The target is reactive intermediate deaminase TdcF from Veillonella, and the binder is a nanobody; each chain is numbered straight through from its first residue.

Target sequence: MNLKKSVIPHYSSFLRVKGGETIYISGQLPIDTETKKPVSKETKDQVRLALKKMEDIIKTQGGDRYHIVKTVAYTDDISNWEDINEVYNEFFGEHKPTRTIVAVKEIHFGVKVEIEGIAVI

Starting binder sequence: QVQLVESGGGLVQPGGSLRLSCAASGSISRIPVMGWYRQAPGEQRESVASMSRDGSTDYADSVKGRFTISRDNAKNTVALQMNSLKPEDTAVYYCHAVSQEKGEITFYWGQGTQVTVSS

Computed backbone of the complex, before any changes:
Amino acid sequence: MNLKKSVIPHYSSFLRVKGGETIYISGQLPIDTETKKPVSKETKDQVRLALKKMEDIIKTQGGDRYHIVKTVAYTDDISNWEDINEVYNEFFGEHKPTRTIVAVKEIHFGVKVEIEGIAVI
Amino acid sequence: QVQLVESGGGLVQPGGSLRLSCAASGSISRIPVMGWYRQAPGEQRESVASMSRDGSTDYADSVKGRFTISRDNAKNTVALQMNSLKPEDTAVYYCHAVSQEKGEITFYWGQGTQVTVSS
């Protein structure tokens, strides 16, 4: 193992969820609501906002980030994988939703990432 | 079976303090996150504060600087010190725990304890 910046994937292979209400969350785009432009050119900043927006939605429903059980991250370049993973570790800590990260041809507004998810409360 | 038991609620004047406590009873081997939610009459339940096993915390904006969450990982207990209480803090406060083991996630909720801030 490389002793420097070792990248450990931040996800669970599966999660069995007992009970609760299922909340399906549309893809969150890291755009500034007023300007309709990307919040930053930096991948990590975009991931932080996308995840924050997802949590903000869940908070209107009486939950928080720890109720997110699945996410799918769409990215414009798979080379963003490590930055996305790092922000997941920062954002979720010990909580590990199931996850897919996949590259797509392009994302609306030219952003680097869009994240959809499922929460259970 | 696992139960979360809250204590420490009550009636207090604006500007006062209360300390809520919550203990998890039963067999829970791993609790990544414990925290507090609240629900005022006619409103949806909202997150107040949460704490991961590693000590990371998250607070609602409305309580930052006034509330402090603490956790004893060995005893699976969590406490919420509530200072500078306002009438807007009036709600039923629920202890919450997220248990995750062997690919199973379970959400536990306490029965709630009433906090009333009124002159």
């Amino acid at each position: 193992m490389n002793l420097k910046k070792s990248v450990i994937p931040h996800y669970s292979s599966f999660l069995r969820v007992k009970g609760g209400e299922t909340i399906y969350i549309s893809g969150q785009l890291p755009i500034d609501t007023e300007t309709k432009k990307p919040v930053s050119k930096e991948t990590k900043d975009q991931v932080r906002l996308a995840l924050k927006k997802m949590e903000d939605i869940i908070k209107t429903q009486g939950g928080d980030r720890y109720h997110i059980v699945k996410t799918v991250a769409y990215t414009d370049d798979i080379s963003n994988w490590e930055d996305i993973n790092e922000v997941y570790n920062e954002f979720f800590g010990e909580h590990k939703p199931t996850r897919t990260i996949v590259a797509v041809k392009e994302i609306h507004f030219g952003v680097k990432v869009e994240i959809e998810g499922i929460a259970v409360i | 079976q696992v139960q979360l038991v809250e204590s420490g609620g009550g009636l207090v004047q604006p500007g006062g303090s209360l300390r809520l406590s919550c203990a998890a009873s039963g067999s829970i081997s791993r609790i990544p996150v414990m925290g507090w939610y609240r629900q005022a009459p006619g409103e949806q339940r909202e997150s107040v504060a949460s704490m991961s096993r590693d000590g990371s915390t998250d607070y609602a904006d409305s309580v930052k600087g006034r509330f402090t969450i603490s956790r004893d990982n060995a005893k699976n207990t969590v406490a919420l010190q509530m200072n500078s209480l306002k009438p807007e803090d009036t709600a039923v406060y629920y202890c919450h725990a997220v248990s995750q083991e062997k690919g199973e996630i379970t959400f536990y909720w306490g029965q709630g304890t009433q906090v009333t801030v009124s002159s």

Every structure and every binding outcome described here comes from a structure prediction model, and none has been measured in the laboratory.

How does the mutant with glycine in place of Ile105 and tyrosine in place of Phe107 bind the target, compared with the baseline, which is the starting binder? It is predicted to bind more weakly, so the baseline stays as it is. Both positions lie in CDR3 of the binder. Neither the old complex nor the new one is predicted clearly enough to assign contacts, so the cause stays open, and the two substitutions can't be judged separately.

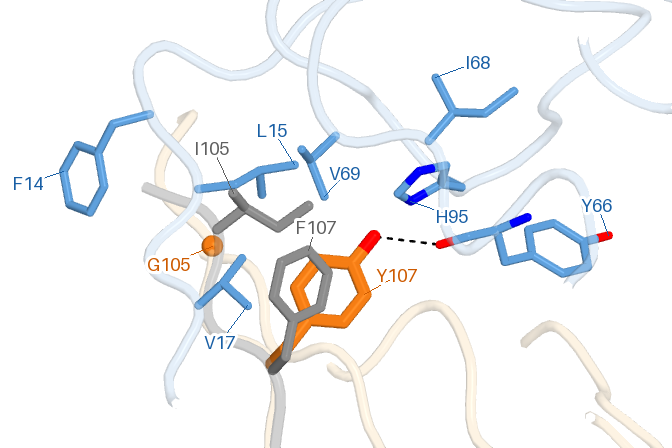
Glycine in place of Ile105 and tyrosine in place of Phe107, with the old side chains in gray, the new ones in orange and target residues including Phe14, Leu15, Val17 and Tyr66 in blue. In every panel, a dashed line is a polar contact in that particular model; the text counts only contacts that most of the models share.

Is binding to the target diminished in the mutant with tyrosine in place of Gly103? No, it is predicted to be about the same, and the substitution is not carried forward. This CDR3 residue has no readable contacts in the baseline. In the mutant, Tyr103 lies against the target's Ser12 and Phe14, and its backbone hydrogen-bonds to the backbone of the target's Arg16. The contacts don't explain why so visible a foothold brings no predicted gain.

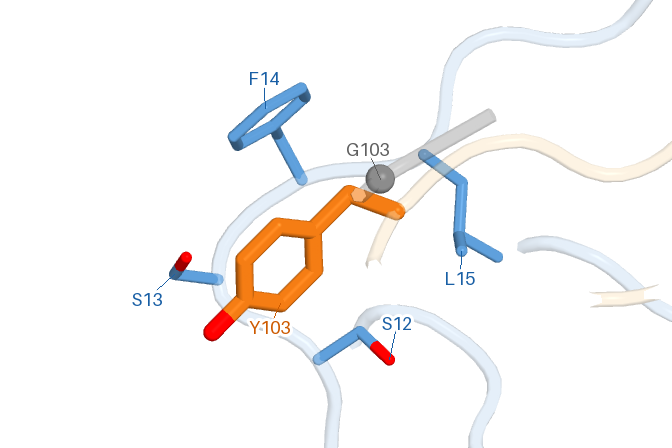
Tyrosine in place of Gly103, shown with the target's Ser12, Ser13, Phe14 and Leu15.

Is it true, as my colleague thinks, that the mutant with tyrosine in place of Pro32 binds the target more poorly than the baseline? No, it is predicted to bind better, and Tyr32 joins the baseline. Pro32, in CDR1, has no contacts that can be read with confidence. Tyr32 rests against the target's Glu94 and His95 and hydrogen-bonds to His95. A likely reason is that tyrosine offers both an aromatic ring and a polar hydroxyl, where proline has neither.

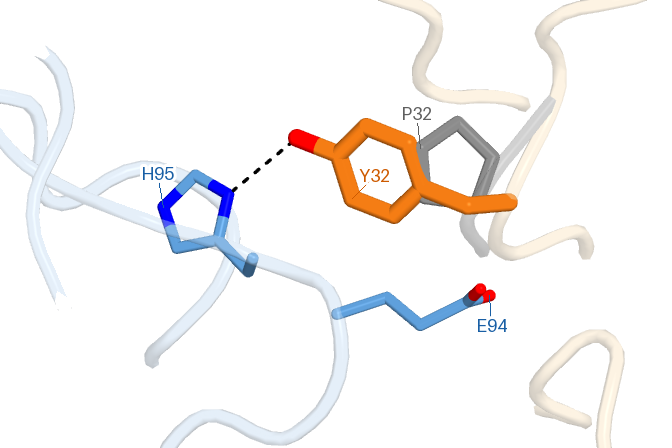
Tyrosine in place of Pro32, shown with the target's Glu94 and His95.

How does the mutant with histidine in place of Phe107 bind the target, compared with the baseline? It is predicted to bind far more tightly, and His107 is carried forward. In the baseline, Phe107 of CDR3 nestles against the target's Val17, His67 and Val120. His107 instead touches Tyr66 and His67, and its side chain hydrogen-bonds to the backbone of Tyr66. Elsewhere, the binder's Gln44 gains contact with the target's Gln61 and Gly62, while Tyr37, His96 and Gln100 each lose a contact. Perhaps a compact, polar ring suits this spot better than a purely hydrophobic one.

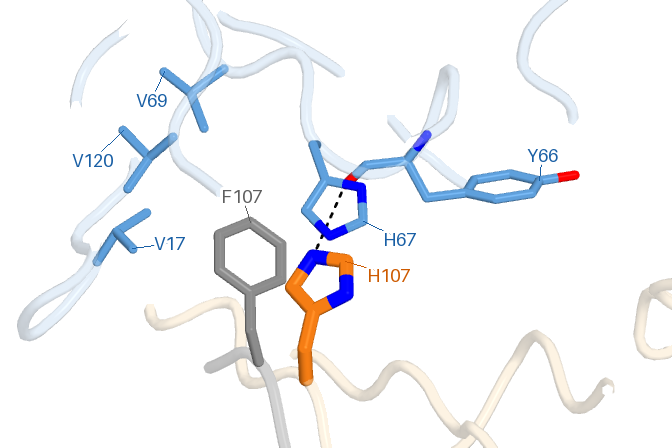
Histidine in place of Phe107, shown with the target's Val17, Tyr66, His67, Val69 and Val120.

Is binding to the target diminished in the mutant with asparagine in place of Gly103? Yes, it is predicted to be diminished, and Gly103 stays. In the baseline, this CDR3 glycine makes a backbone-to-backbone hydrogen bond with the target's Arg16. Asn103 keeps that bond, lies against Phe14 and adds a side-chain hydrogen bond to the backbone of Phe14. The neighboring Glu104 also comes to rest on Arg16. On contacts alone the mutant looks richer, so they don't account for the loss.

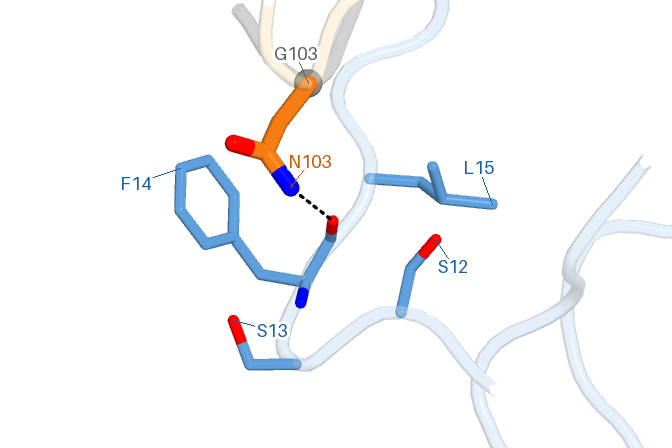
Asparagine in place of Gly103, shown with the target's Ser12, Ser13, Phe14 and Leu15.

My colleague thinks that the mutant with arginine in place of Tyr32 binds the target more poorly than the baseline; is that so? Yes, your colleague is right as far as the model goes: binding is predicted to be far weaker, and Tyr32 stays. In the baseline, Tyr32 touches the target's Glu94 and His95 and hydrogen-bonds to His95. With Arg32 the predicted complex is too uncertain to read. Arginine could in principle pair with acidic Glu94, but it lacks an aromatic ring, which may be what is missed.

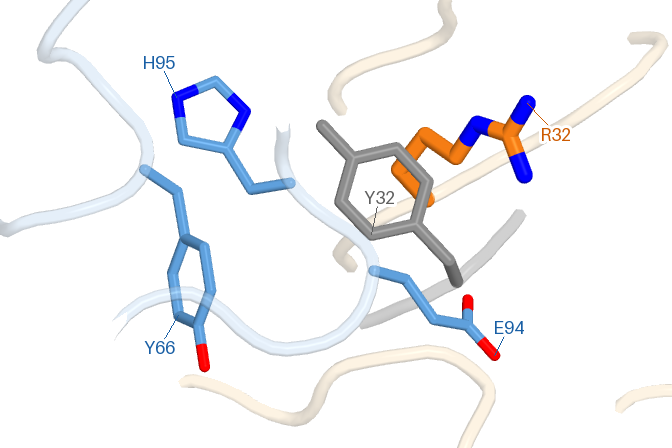
Arginine in place of Tyr32, shown with the target's Tyr66, Glu94 and His95.

How does the mutant with leucine in place of Tyr32 and phenylalanine in place of Arg53 bind, compared with the baseline? It is predicted to bind far more weakly, and neither substitution is kept. Leu32 still lies against the target's Glu94 and His95 but loses the hydrogen bond to His95. In CDR2, Arg53 forms a salt bridge with Glu94, whereas Phe53 only grazes that residue. The binder's Ile105 also lets go of the target's Leu15. Losing polar and charged partners probably hurts, though the pair can't be untangled.

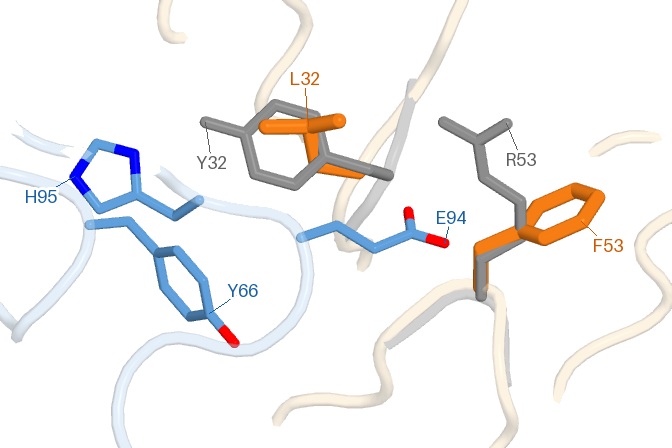
Leucine in place of Tyr32 and phenylalanine in place of Arg53, shown with the target's Tyr66, Glu94 and His95.

Is binding diminished in the mutant with leucine in place of Gly103? Yes, the prediction is that it is greatly diminished, and the baseline keeps its glycine. Leu103 gains contact with the target's Phe14 and retains the backbone-to-backbone hydrogen bond with Arg16, while Glu104 comes to lie on Arg16. Nothing in these contacts explains the drop. One possibility is that any side chain here carries a cost that contacts don't reveal.

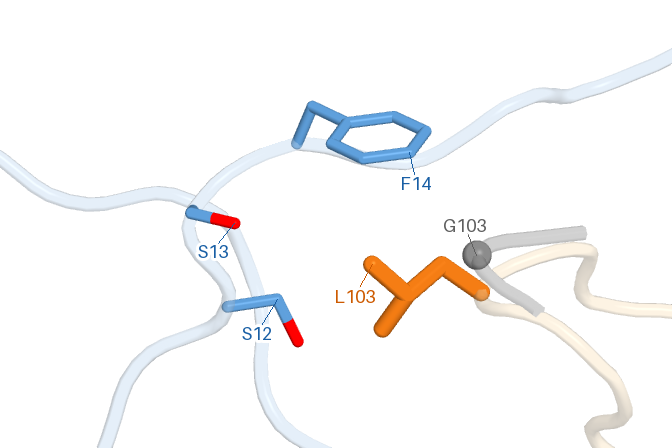
Leucine in place of Gly103, shown with the target's Ser12, Ser13 and Phe14.

Would you agree with my colleague that the mutant with leucine in place of Tyr32 and asparagine in place of His107 binds more poorly than the baseline? Yes, it is predicted to bind far more poorly, and both original residues stay. The baseline has Tyr32 on the target's Glu94 and His95, and His107 on Tyr66 and His67. In the mutant, neither position has a contact that can be read reliably. Both substitutions remove an aromatic ring, which may matter, but their shares can't be separated.

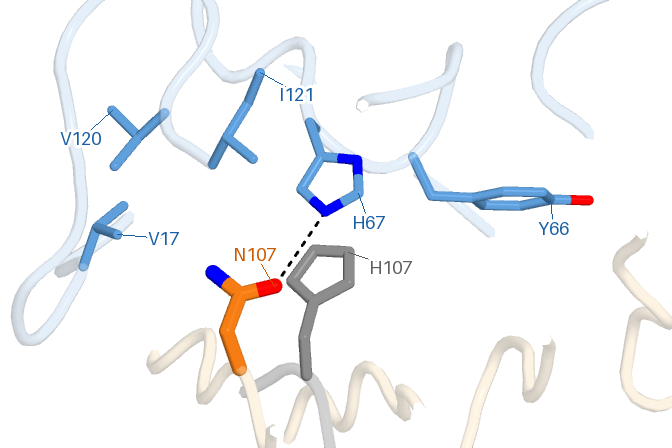
Asparagine in place of His107, from the mutant that also has leucine in place of Tyr32, shown with the target's Val17, Tyr66, His67, Val120 and Ile121.

How does the mutant with lysine in place of Ser56 and glutamate in place of Asp58 bind, compared with the baseline? It is predicted to bind more tightly, and both substitutions are carried forward. In CDR2, Ser56 has no lasting contact and Asp58 only brushes the target's Lys59. Lys56 hydrogen-bonds through its side chain to the backbone of Glu90, despite sitting near the similarly charged Arg65. Glu58 forms a salt bridge with Arg65, and Glu104 now lies on Arg16. Glutamate's extra length over aspartate may help it reach Arg65, but the gain belongs to the pair.

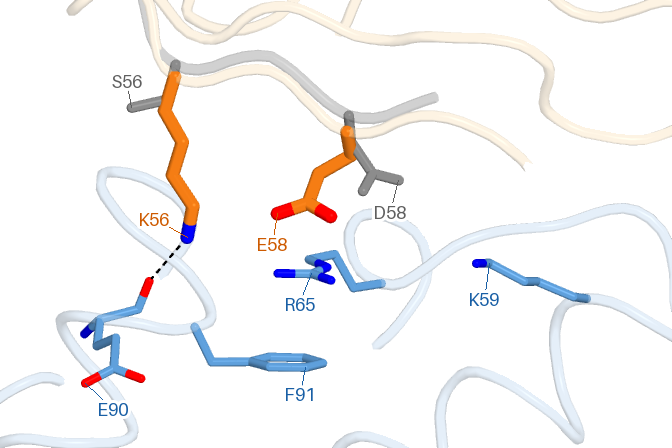
Lysine in place of Ser56 and glutamate in place of Asp58, shown with the target's Lys59, Arg65, Glu90 and Phe91.

Is binding diminished in the mutant with tyrosine in place of Glu58 and threonine in place of Ile105? Yes, it is predicted to be greatly diminished, and the baseline is unchanged. Tyr58 gives up the salt bridge with the target's Arg65 and instead touches and hydrogen-bonds to Lys59. Thr105 keeps the backbone-to-backbone hydrogen bond with Arg16 but loses Ile105's contact with Leu15. New contacts from Tyr32 to Tyr66 and from Gln100 to Ser12 don't make up for this. The lost charge pairing and the lost hydrophobic contact may both contribute.

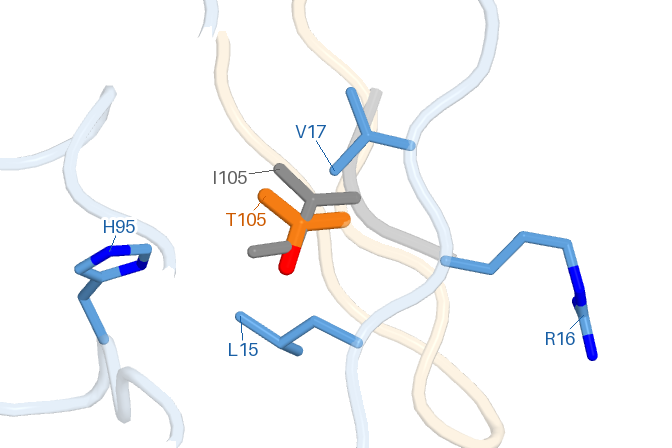
Threonine in place of Ile105, from the mutant that also has tyrosine in place of Glu58, shown with the target's Leu15, Arg16, Val17 and His95.

My colleague expects the mutant with glutamine in place of Tyr32 and tyrosine in place of Ile105 to bind more poorly than the baseline; what is your opinion? Your colleague and the model agree: binding is predicted to be far poorer, and neither substitution is kept. The baseline's Tyr32 contacts with Glu94 and His95, and its Ile105 contacts with Leu15 and Arg16, can't be traced in the mutant, whose complex is poorly defined. Glutamine is polar but not aromatic, which may be part of the reason.

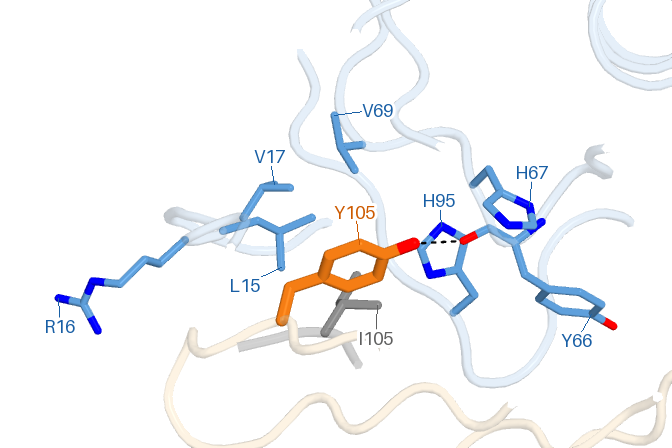
Tyrosine in place of Ile105, from the mutant that also has glutamine in place of Tyr32, shown with target residues including Leu15, Arg16, Tyr66 and His67.

How does the mutant with leucine in place of Tyr32 and phenylalanine in place of His107 bind, compared with the baseline? It is predicted to bind more weakly, and the baseline stands. Leu32 touches the target's Tyr66, Glu94 and His95 without a hydrogen bond. Phe107 settles against Val17, His67 and Val120, giving up the histidine's hydrogen bonds to His67 and to the backbone of Tyr66. The binder's Arg30 gains a salt bridge with Glu94, but Gln44 loses its contacts with Gln61 and Gly62. Lost polar contacts at both positions are a plausible shared cause.

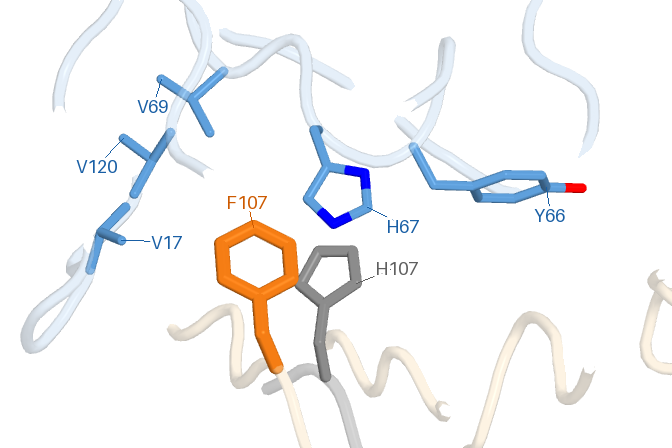
Phenylalanine in place of His107, from the mutant that also has leucine in place of Tyr32, shown with the target's Val17, Tyr66, His67, Val69 and Val120.

Is binding diminished in the mutant with arginine in place of Lys56? No, it is predicted to be essentially undiminished, though no better, so Lys56 stays. Arg56 keeps the side-chain hydrogen bond to the backbone of the target's Glu90. The two residues are both long and positively charged, which probably explains why they are interchangeable here.

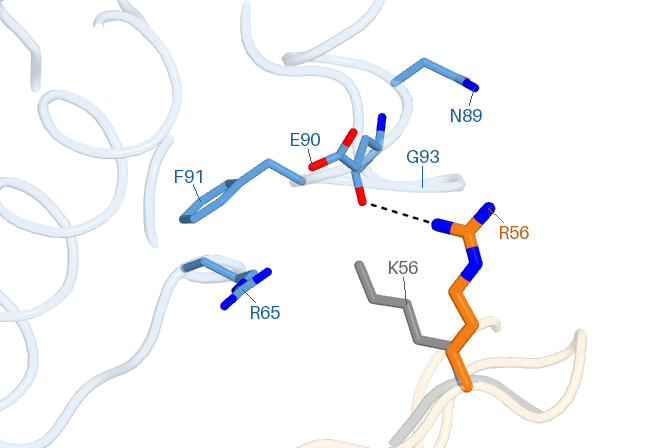
Arginine in place of Lys56, shown with the target's Arg65, Asn89, Glu90, Phe91 and Gly93.

Is my colleague right that the mutant with tyrosine in place of His107 binds more poorly than the baseline? Yes, it is predicted to bind far more poorly, and His107 stays. Tyr107 keeps the side-chain hydrogen bond to the backbone of the target's Tyr66, but loses the one to His67 and leans on Val17 and His67. Framework contacts from Tyr37, Gln44 and Arg45 to the loop at Gly62 and Asp64 also weaken. Tyrosine's greater bulk may be the trouble, since it is polar and aromatic too.

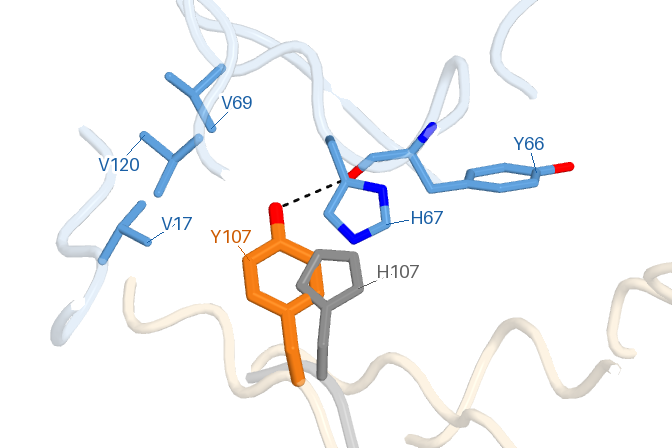
Tyrosine in place of His107, shown with the target's Val17, Tyr66, His67, Val69 and Val120.

How does the mutant with glutamate in place of Val33 bind, compared with the baseline? It is predicted to bind far more weakly, and Val33 stays. This CDR1 valine lies against the target's Tyr66. Glu33 does too, and even adds a hydrogen bond to it, while Glu104 loses its contact with Arg16. Putting a negative charge where a small hydrophobic side chain sat is probably costly.

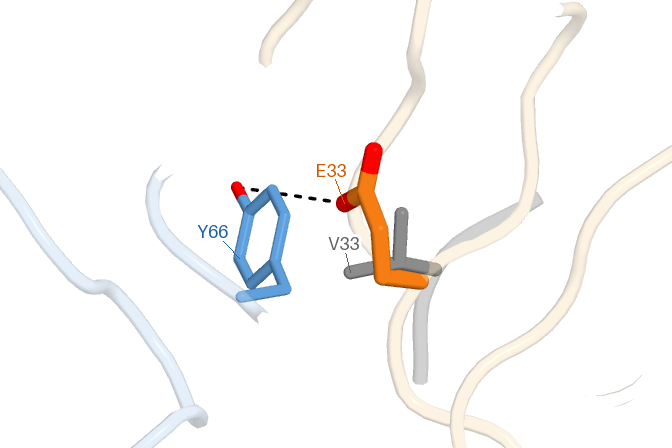
Glutamate in place of Val33, shown with the target's Tyr66.

Is binding diminished in the mutant with glutamine in place of Ile105? Yes, it is predicted to be diminished, and Ile105 is retained. Gln105 keeps the backbone-to-backbone hydrogen bond with the target's Arg16 but loses contact with Leu15. Glu104 also leaves Arg16, while Ser47 gains a contact with Asp64. A polar side chain is likely a poor match for hydrophobic Leu15.

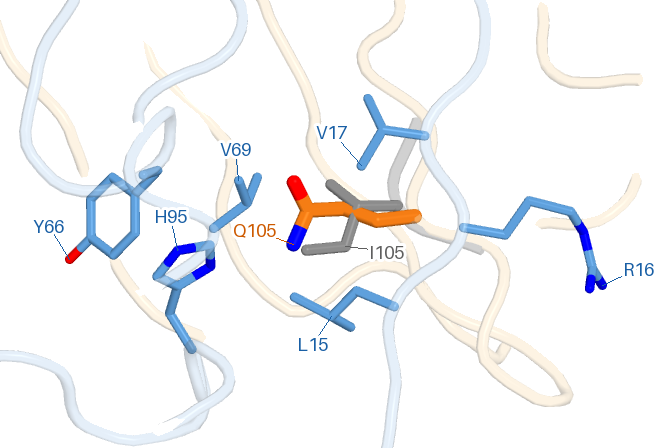
Glutamine in place of Ile105, shown with target residues including Leu15, Arg16, Val17 and Tyr66.

Does the mutant with methionine in place of Val98 bind more poorly than the baseline, as my colleague thinks? Yes, it is predicted to bind far more poorly, and Val98 stays. This CDR3 valine only skims the target's Tyr66, whereas Met98 rests firmly against it. Meanwhile Tyr37 loses its hydrogen bond to the backbone of Asp64, Gln44 its contact with Gly62, and Glu104 its contact with Arg16. The longer side chain may disturb these neighbors.

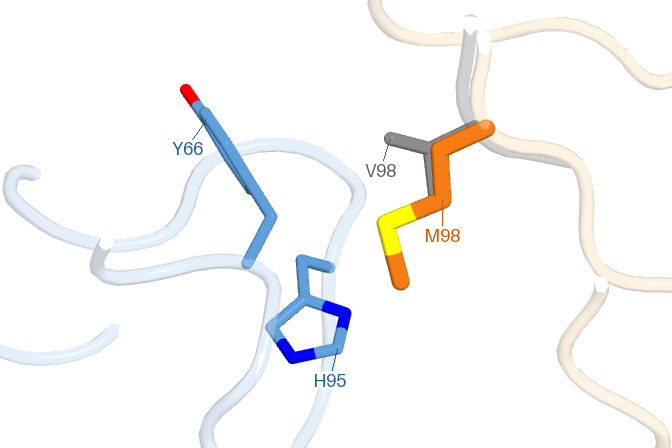
Methionine in place of Val98, shown with the target's Tyr66 and His95.

The best design overall is therefore the starting binder with Tyr32, Lys56, Glu58 and His107. It is predicted to bind far better than the start, with a confidently modelled interface.

Final binder sequence: QVQLVESGGGLVQPGGSLRLSCAASGSISRIYVMGWYRQAPGEQRESVASMSRDGKTEYADSVKGRFTISRDNAKNTVALQMNSLKPEDTAVYYCHAVSQEKGEITHYWGQGTQVTVSS

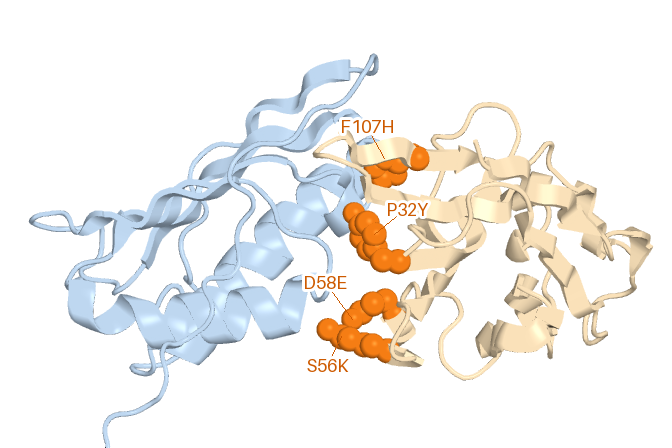
The whole final complex, with the target in pale blue, the binder in pale orange and the side chains that differ from the start as orange spheres.

What does this target want from a binder? The predictions favor an aromatic, hydrogen-bonding tyrosine at position 32, facing Glu94 and His95. Arginine alone does far worse there; leucine and glutamine also fare badly, but only alongside other substitutions. At 107, facing Tyr66 and His67, they favor histidine: phenylalanine and tyrosine each compare poorly with it in single swaps.

Around Arg65 and Glu90, a long acidic residue at 58 and a long basic one at 56 are favored as a pair, with lysine and arginine equivalent at 56. Arg53 pairs with Glu94 and seems worth keeping, though its loss is tested only together with that of Tyr32. Ile105 offers Leu15 a hydrophobic partner, and glutamine alone is worse.

Small residues are favored at 103, 33 and 98. At 103, asparagine and leucine are predicted to weaken binding despite added contacts, while tyrosine, tried only on the starting binder, makes little difference. The predictions advise against a negative charge at 33 or a longer side chain at 98. They also teach caution: a new contact is not in itself a predicted gain.